Biochemist: The target is an NPCBM/NEW2 domain-containing protein from Nonomuraea, possibly just one domain of it: MVVAGCGEPSQSPPATTTTQRAESRYLGEFTVLAGNPAFEIANVNGQPYANSVVVSLFTSPNQIEYDLSRDWQRLKATVGVRDDAPANSRARFEVYGDGNRLYRKDLSFGQAEKIDVDVTRVLRLRMVNTWLTGDSTYSVVWGDAILER

The starting binder is a nanobody: QVQLVESGGGLVQPGGSLRLSCAASGSISRINARGWYRQAPGKQRELVAHINSDGNTNYADSVKGRFTISRDNAKNTVYLQMNSLKPEDTAVYYCNEKALVYVGTGGYRNKEYESWGQGTQVTVSS

Predicted structure:
């Protein structure tokens, strides 16, 4: 004997009322539209960043592109030259949203900078690194790069 | 993998010029950078200049305006023209290549290979 409603005896809060979308997501979880970065742990200024986008500057300038689909508001990261680089290393970090420059900073080895870039309504994100000086073609780090909304 | 063979080193007077060559053979990646490093006695190896497959060049501050890196793709050869040479330029000069060999799924694999030549001595002395 089966009665209607026996399969759902408790419905105080709906089990799901909306499709839940993530409020944040690591940039390394996105497919790269252009560029050849790594997604890995990296150290900057003595601190590890487990979910980093890492760029090898043997090609410079180096550009990475993502489709943000206008779905996000903030790009956050701690940026800097990777700790295995020569001490005289210096590189440029730039962020572009739909062709507009949103961030630019030159950082030397041992410097780290927390960034919080407004990417509201940005469709196409472009991250650019330029080798400025150093004794190798070192790597640079977008430490724990994450999108928030 | 590439094999790199340097030539063009030697003894030169201060103010003189030399042209180094680095011929590459073997498997050649389309995404690469070739460069010159140098190492003087008692010093660490340092980057002198590099040129990537797109033709972009970078130079150490100590050689800017005096050295020019160039590439001849038909010969798979990279050159370093060294002008206005100084005794401080005395070193073993090494050709280097970094290259991407594989690009992984989703664009996040960044497999790099690095190759070195055996070096060529440059001595700037009167």
């Amino acid at each position: 004997m089966v009665v209607a409603g026996c399969g759902e005896p408790s419905q105080s809060p709906p089990a799901t009322t909306t499709t839940q979308r993530a409020e944040s997501r690591y940039l390394g979880e996105f497919t790269v539209l252009a560029g050849n970065p790594a997604f890995e742990i990296a150290n900057v200024n003595g601190q590890p960043y487990a979910n980093s986008v890492v760029v090898s500057l043997f090609t410079s300038p180096n550009q990475i592109e993502y489709d943000l689909s206008r779905d996000w508001q903030r790009l956050k990261a701690t940026v800097g030259v990777r700790d295995d680089a020569p001490a005289n290393s210096r590189a440029r970090f730039e962020v572009y949203g739909d062709g507009n420059r949103l961030y630019r900073k030159d950082l030397s080895f041992g410097q780290a900078e927390k960034i919080d870039v407004d990417v509201t309504r940005v469709l196409r994100l472009r991250m650019v690194n330029t080798w400025l000086t150093g004794d190798s073609t070192y790597s640079v780090v977008w430490g724990d790069a994450i999108l928030e909304r | 993998q590439v094999q790199l063979v340097e030539s063009g080193g030697g003894l030169v007077q201060p103010g003189g010029s030399l042209r180094l060559s680095c011929a590459a053979s073997g498997s050649i990646s389309r995404i690469n950078a070739r460069g010159w490093y140098r190492q003087a006695p008692g010093k660490q190896r340092e980057l002198v200049a590099h040129i990537n497959s797109d033709g972009n060049t970078n130079y150490a501050d100590s050689v800017k305006g005096r050295f020019t890196i160039s590439r001849d793709n038909a010969k798979n050869t990279v050159y370093l023209q060294m002008n206005s040479l100084k005794p401080e330029d005395t070193a073993v000069y090494y050709c280097n290549e970094k290259a991407l060999v594989y690009v992984g799924t989703g664009g996040y694999r960044n497999k790099e290979y690095e190759s070195w030549g055996q070096g060529t001595q440059v001595t700037v002395s009167s």

Where does it sit?

Structural biologist: Every structure and binding outcome here is predicted from computed complexes rather than measured. Numbering is sequential along each chain and follows no antibody scheme.

The binder's Ala33, Lys98, Leu100 and Glu112 gather around target Phe58. Its framework residues Tyr37, Glu46 and Leu47, together with CDR2, cover the target stretch from Trp131 to Thr137. CDR3 also reaches the target segment from Leu27 to Phe39.

Biochemist: What does K98F do in the first trial?

Structural biologist: Lys98 in CDR3 lies against target Phe58 and hydrogen-bonds to the side chain and backbone of Thr137. The mutant badly underperforms the starting design in silico, and no reliable pose emerges. A phenyl ring cannot supply those hydrogen bonds, which may be why.

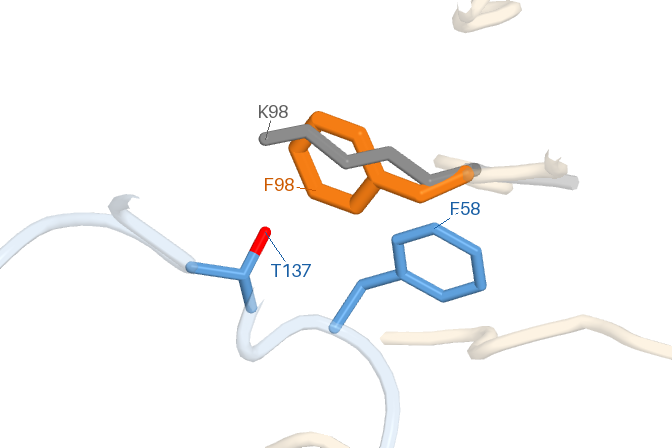
K98F overlaid on the starting pose near target Phe58 and Thr137, with the old side chain gray, the new one orange and target residues blue. Dashes in these pictures mark polar contacts in a single prediction; the discussion ignores those that don't recur across predictions.

Biochemist: What about I31G, N52Y, L100M and G107R together?

Structural biologist: Binder Asn52 contacts target Thr59, and Leu100 contacts target Asn36 and Phe58. Ile31 and Gly107 only graze the target. This variant is far inferior by the score and cannot be placed confidently, so I cannot single out a cause.

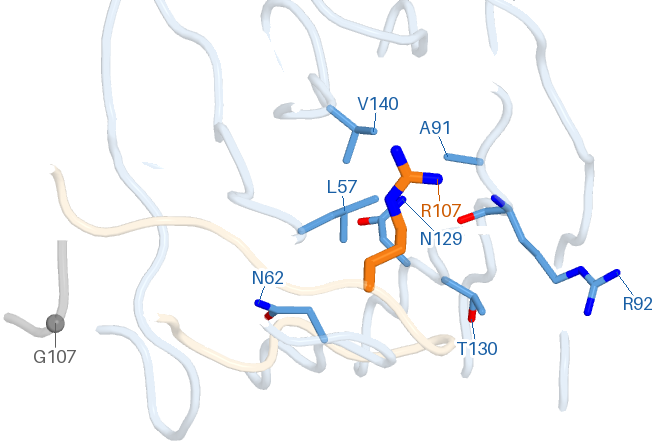
G107R overlaid on the starting pose, with target residues including Leu57, Asn62 and Arg92.

Biochemist: How does N56I fare?

Structural biologist: Asn56 in CDR2 brushes target Ser60 and Pro61. The modelled interaction gets weaker. Isoleucine settles against Pro61 and binder Arg109 gains a hydrogen bond to target Ser56, but binder Glu112 leaves target Phe58, perhaps outweighing those gains.

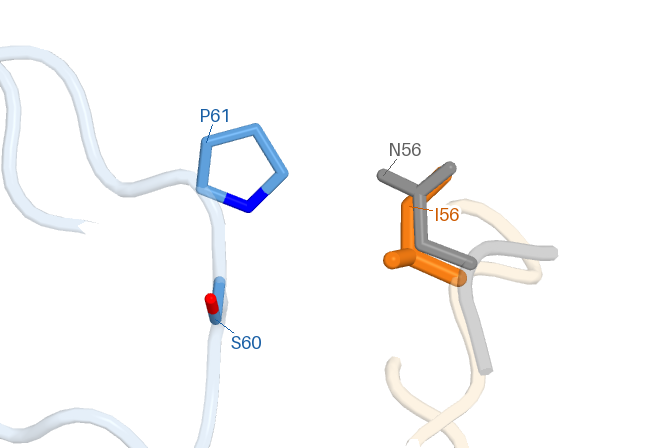
N56I beside target Ser60 and Pro61.

Biochemist: And N56S combined with G106A, G107S and E112W?

Structural biologist: Binder Asn56 and Gly107 make only glancing contacts. Gly106 shares a backbone hydrogen bond with target Val32, while Glu112 bonds to target Ser56 and rests on Phe58. The combination underperforms heavily in silico, with no dependable pose. A bulky tryptophan or lost glycine flexibility could be responsible, but the trial cannot separate them.

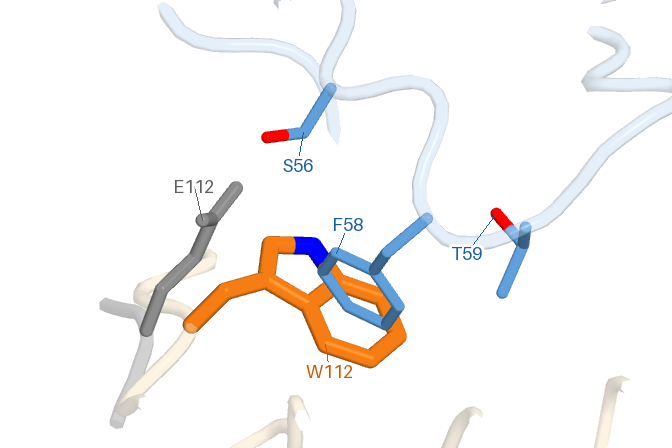
E112W overlaid on the starting pose near target Ser56, Phe58 and Thr59.

Biochemist: What happens with N56Y?

Structural biologist: The parent, our best design so far, is still the starting one, with Asn56 skimming target Ser60 and Pro61. The mutant is inferior by the score. Tyrosine contacts both, and binder Lys98 gains packing against target Thr137, while binder Glu46 loses its contact with target Asp135. As with isoleucine, filling this edge may disturb the fit elsewhere.

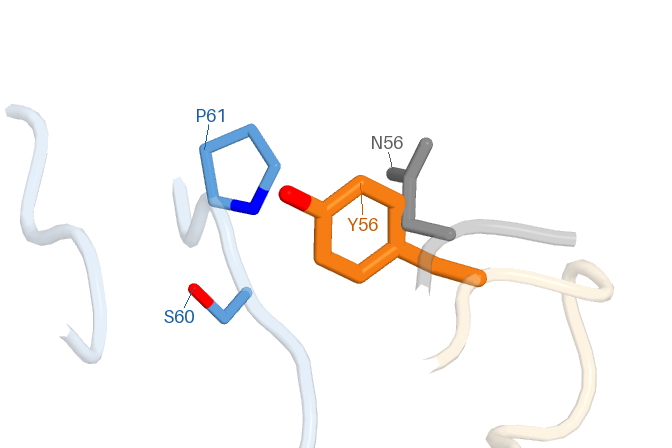
N56Y beside target Ser60 and Pro61.

Biochemist: What about N58L, Y102P, G104P and G107R together?

Structural biologist: Asn58 in CDR2 rests on target Trp131. In CDR3, Tyr102 and Gly104 have no steady partner, and Gly107 grazes target Gly35, Asn36 and Pro37. The modelled interaction gets stronger, and all four mutations enter the new parent.

Leu58 keeps the Trp131 contact, Arg107 lies against target Phe39, Pro102 brushes target Asn36, and Pro104 stays unengaged. Binder Asp61 gains a hydrogen bond to target Thr133, while Leu100 loses target Asn36 and Tyr108 loses target Gly28 and Phe30. Better hydrophobic packing, arginine's reach or a stiffer loop could each contribute.

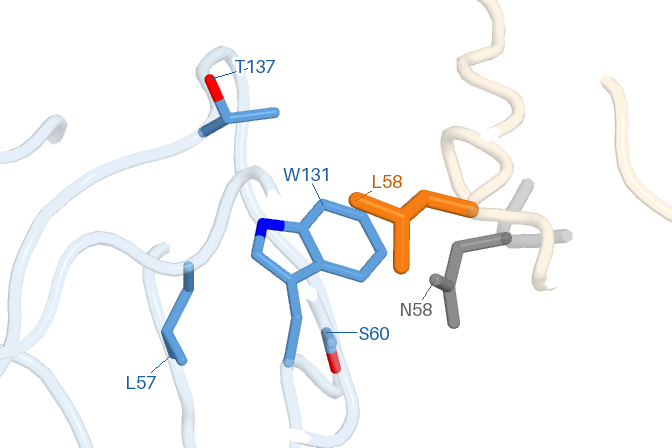
N58L with target Leu57, Ser60, Trp131 and Thr137.

Biochemist: How do A33S, L100N, Y108W and N110H do on that parent?

Structural biologist: Binder Ala33 and Leu100 flank target Phe58. Tyr108 now pairs its backbone with target Phe39, and Asn110 bonds to the backbone of target Asn36. By the score, the variant is far inferior. Ser33 and Asn100 still meet Phe58, and His110 bonds to the Asn36 side chain, but Trp108 makes only light contact and the Asp61 bond disappears. Despite new hydrogen bonds elsewhere, lost backbone pairing or added polarity around Phe58 may be costly.

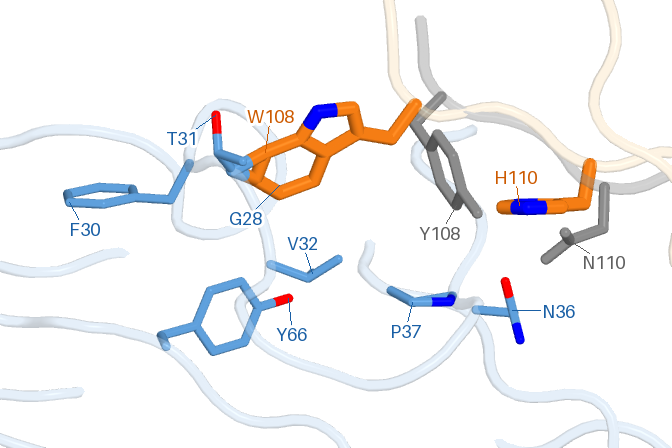
Y108W and N110H with target residues including Phe30, Val32, Asn36 and Pro37.

Biochemist: What does H50D do?

Structural biologist: His50 in CDR2 sits against target Thr137. With aspartate, the modelled interaction gets much weaker. Asp50 scarcely reaches target Phe58, and binder Glu46 and Asp61 lose their contacts with target Asp135 and Thr133. Replacing a packed ring with a short, charged group probably unsettles this patch.

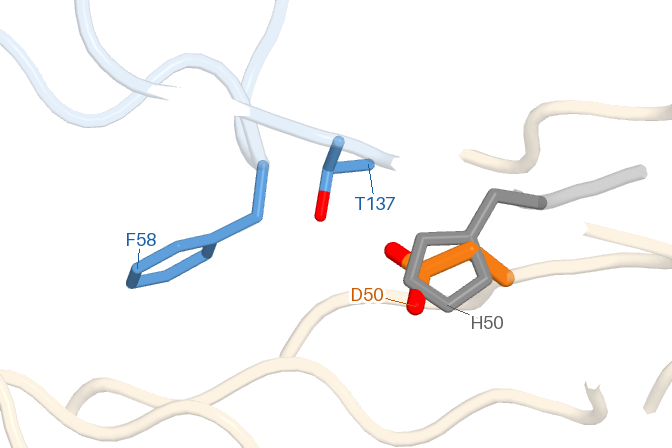
H50D near target Phe58 and Thr137.

Biochemist: And Y108F?

Structural biologist: Binder Tyr108 holds target Phe39 through a backbone hydrogen bond. The mutant comes out about level in silico, so the parent stays. Phe108 only skims target Ala38 and Phe39, and the tie suggests that the hydroxyl contributes little here.

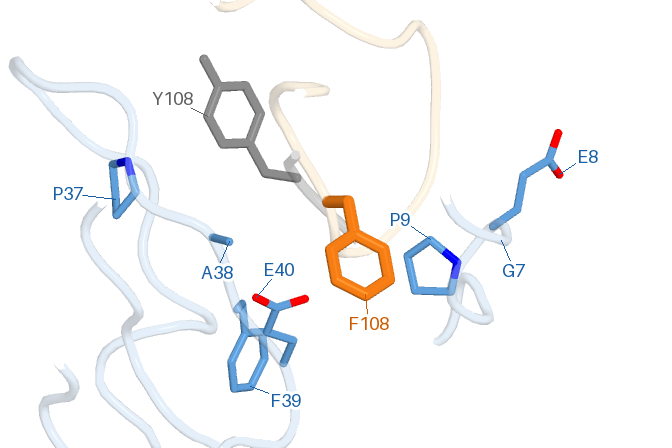
Y108F with target residues including Ala38, Phe39 and Glu40.

Biochemist: How does A99L fare?

Structural biologist: Ala99 in CDR3 makes marginal contact with target Phe58. Leucine underperforms by a wide margin in silico and yields no trustworthy pose. There may be too little room for it between binder Lys98 and Leu100.

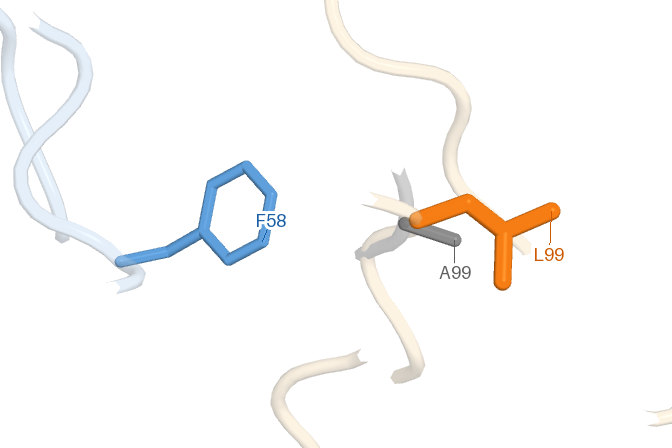
A99L overlaid on the parent's pose near target Phe58.

Biochemist: What happens with Y108R?

Structural biologist: Again the mutation replaces binder Tyr108, with its backbone bond to target Phe39. The variant outperforms the parent in silico and takes its place. Arg108 keeps that bond, lies along target Ala38 and forms a salt bridge with Glu40. Binder Tyr37 and Arg107 gain bonds to the backbones of target Thr137 and Ala50, respectively, and Leu100 regains target Asn36. The likely advantage is charge pairing, which none of the aromatic residues offers.

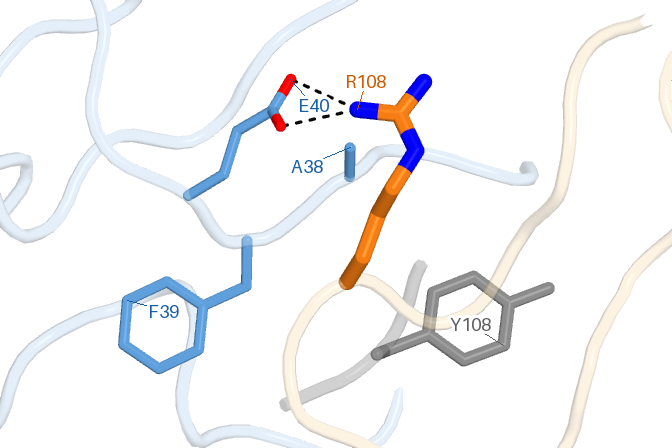
Y108R near target Ala38, Phe39 and Glu40, with the earlier binder overlaid on the variant's pose.

Biochemist: What about N110L?

Structural biologist: Asn110 in CDR3 hydrogen-bonds to the backbone of target Asn36 and Pro37. The modelled interaction gets far weaker. Leucine touches Asn36, but its side chain cannot make those bonds. Binder Leu100 also loses Asn36, and Arg109 loses its bonds to target Gly28 and Phe30, so the amide probably positions this part of the loop.

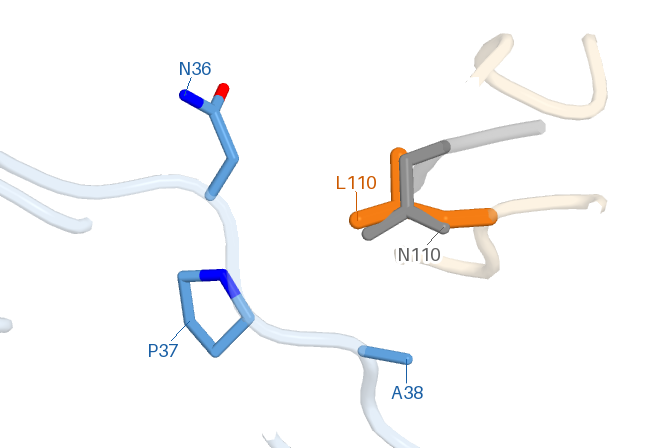
N110L beside target Asn36, Pro37 and Ala38.

Biochemist: And R107L?

Structural biologist: Binder Arg107 lies on target Phe39 and hydrogen-bonds to Asn51 and the Ala50 backbone. Leucine is greatly inferior by the score. It finds no steady partner, binder Tyr37 and His50 lose contacts with target Thr137, and Arg108 lifts off target Ala38. The position seems to need arginine's length and polar tip.

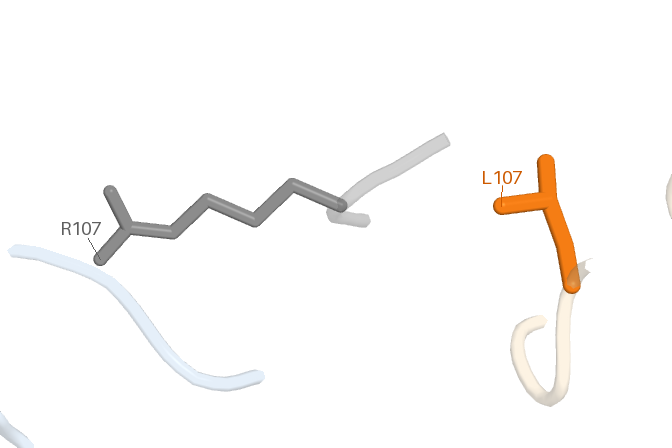
R107L with the parent overlaid on the variant's pose and no target residue drawn.

Biochemist: What does L58P do?

Structural biologist: Binder Leu58 rests against target Trp131. In silico, proline underperforms severely. It still touches Trp131, so the contacts do not explain the drop. Proline may strain the local backbone.

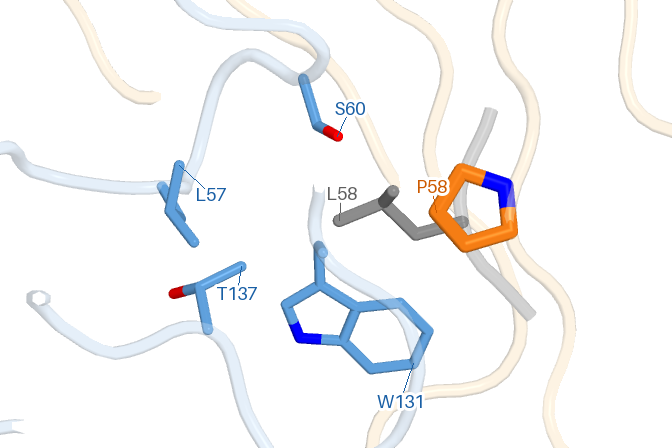
L58P with target Leu57, Ser60, Trp131 and Thr137.

Biochemist: How does I31Y fare?

Structural biologist: In this parent, Ile31 in CDR1 leans on target Phe58. The modelled interaction gets weaker. Tyr31 has no stable contact, and although binder Asn110 gains packing against target Asn36, Arg107, Arg108 and Arg109 each lose a bond to the target's backbone. The larger ring may fit poorly and shift CDR3.

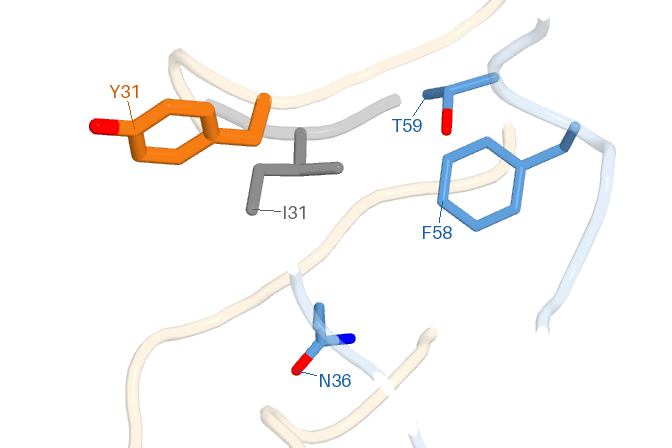
I31Y near target Asn36, Phe58 and Thr59.

Biochemist: Which design is best overall?

Structural biologist: The one carrying N58L, Y102P, G104P, G107R and Y108R. It is far superior to the start by the score, and its interface is confidently predicted.

Its sequence is: QVQLVESGGGLVQPGGSLRLSCAASGSISRINARGWYRQAPGKQRELVAHINSDGNTLYADSVKGRFTISRDNAKNTVYLQMNSLKPEDTAVYYCNEKALVPVPTGRRRNKEYESWGQGTQVTVSS

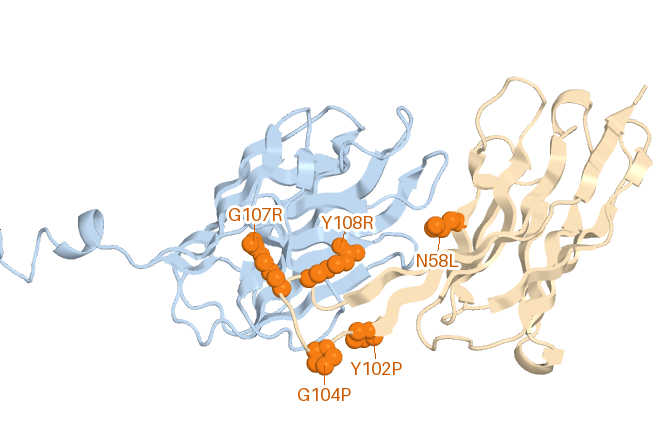
The final complex, with the target pale blue, the binder pale orange and side chains that differ from the start as orange spheres.

Biochemist: So what does this target want from a binder?

Structural biologist: The predictions favor an aliphatic rim around target Phe58, supplied by binder Ile31, Ala33 and Leu100, with a small residue at 99. They favor Lys98 linking target Phe58 to Thr137, His50 against Thr137, and Leu58 on target Trp131, although leucine's advantage over asparagine is never isolated. The framework's Tyr37, Leu47 and Asp61 complete that patch.

In CDR3, they favor long, cationic side chains at 107 and 108, reaching target Phe39, Asn51 and Glu40. Binder Arg109 and the Asn110 amide add hydrogen bonds to the target's backbone.

They argue against hydrophobic replacements at binder positions 98, 107 and 110, extra bulk at 31, 56 and 99, aspartate at 50 and proline at 58. Added packing alone does not ensure stronger predicted binding, so the existing polar anchors are worth preserving.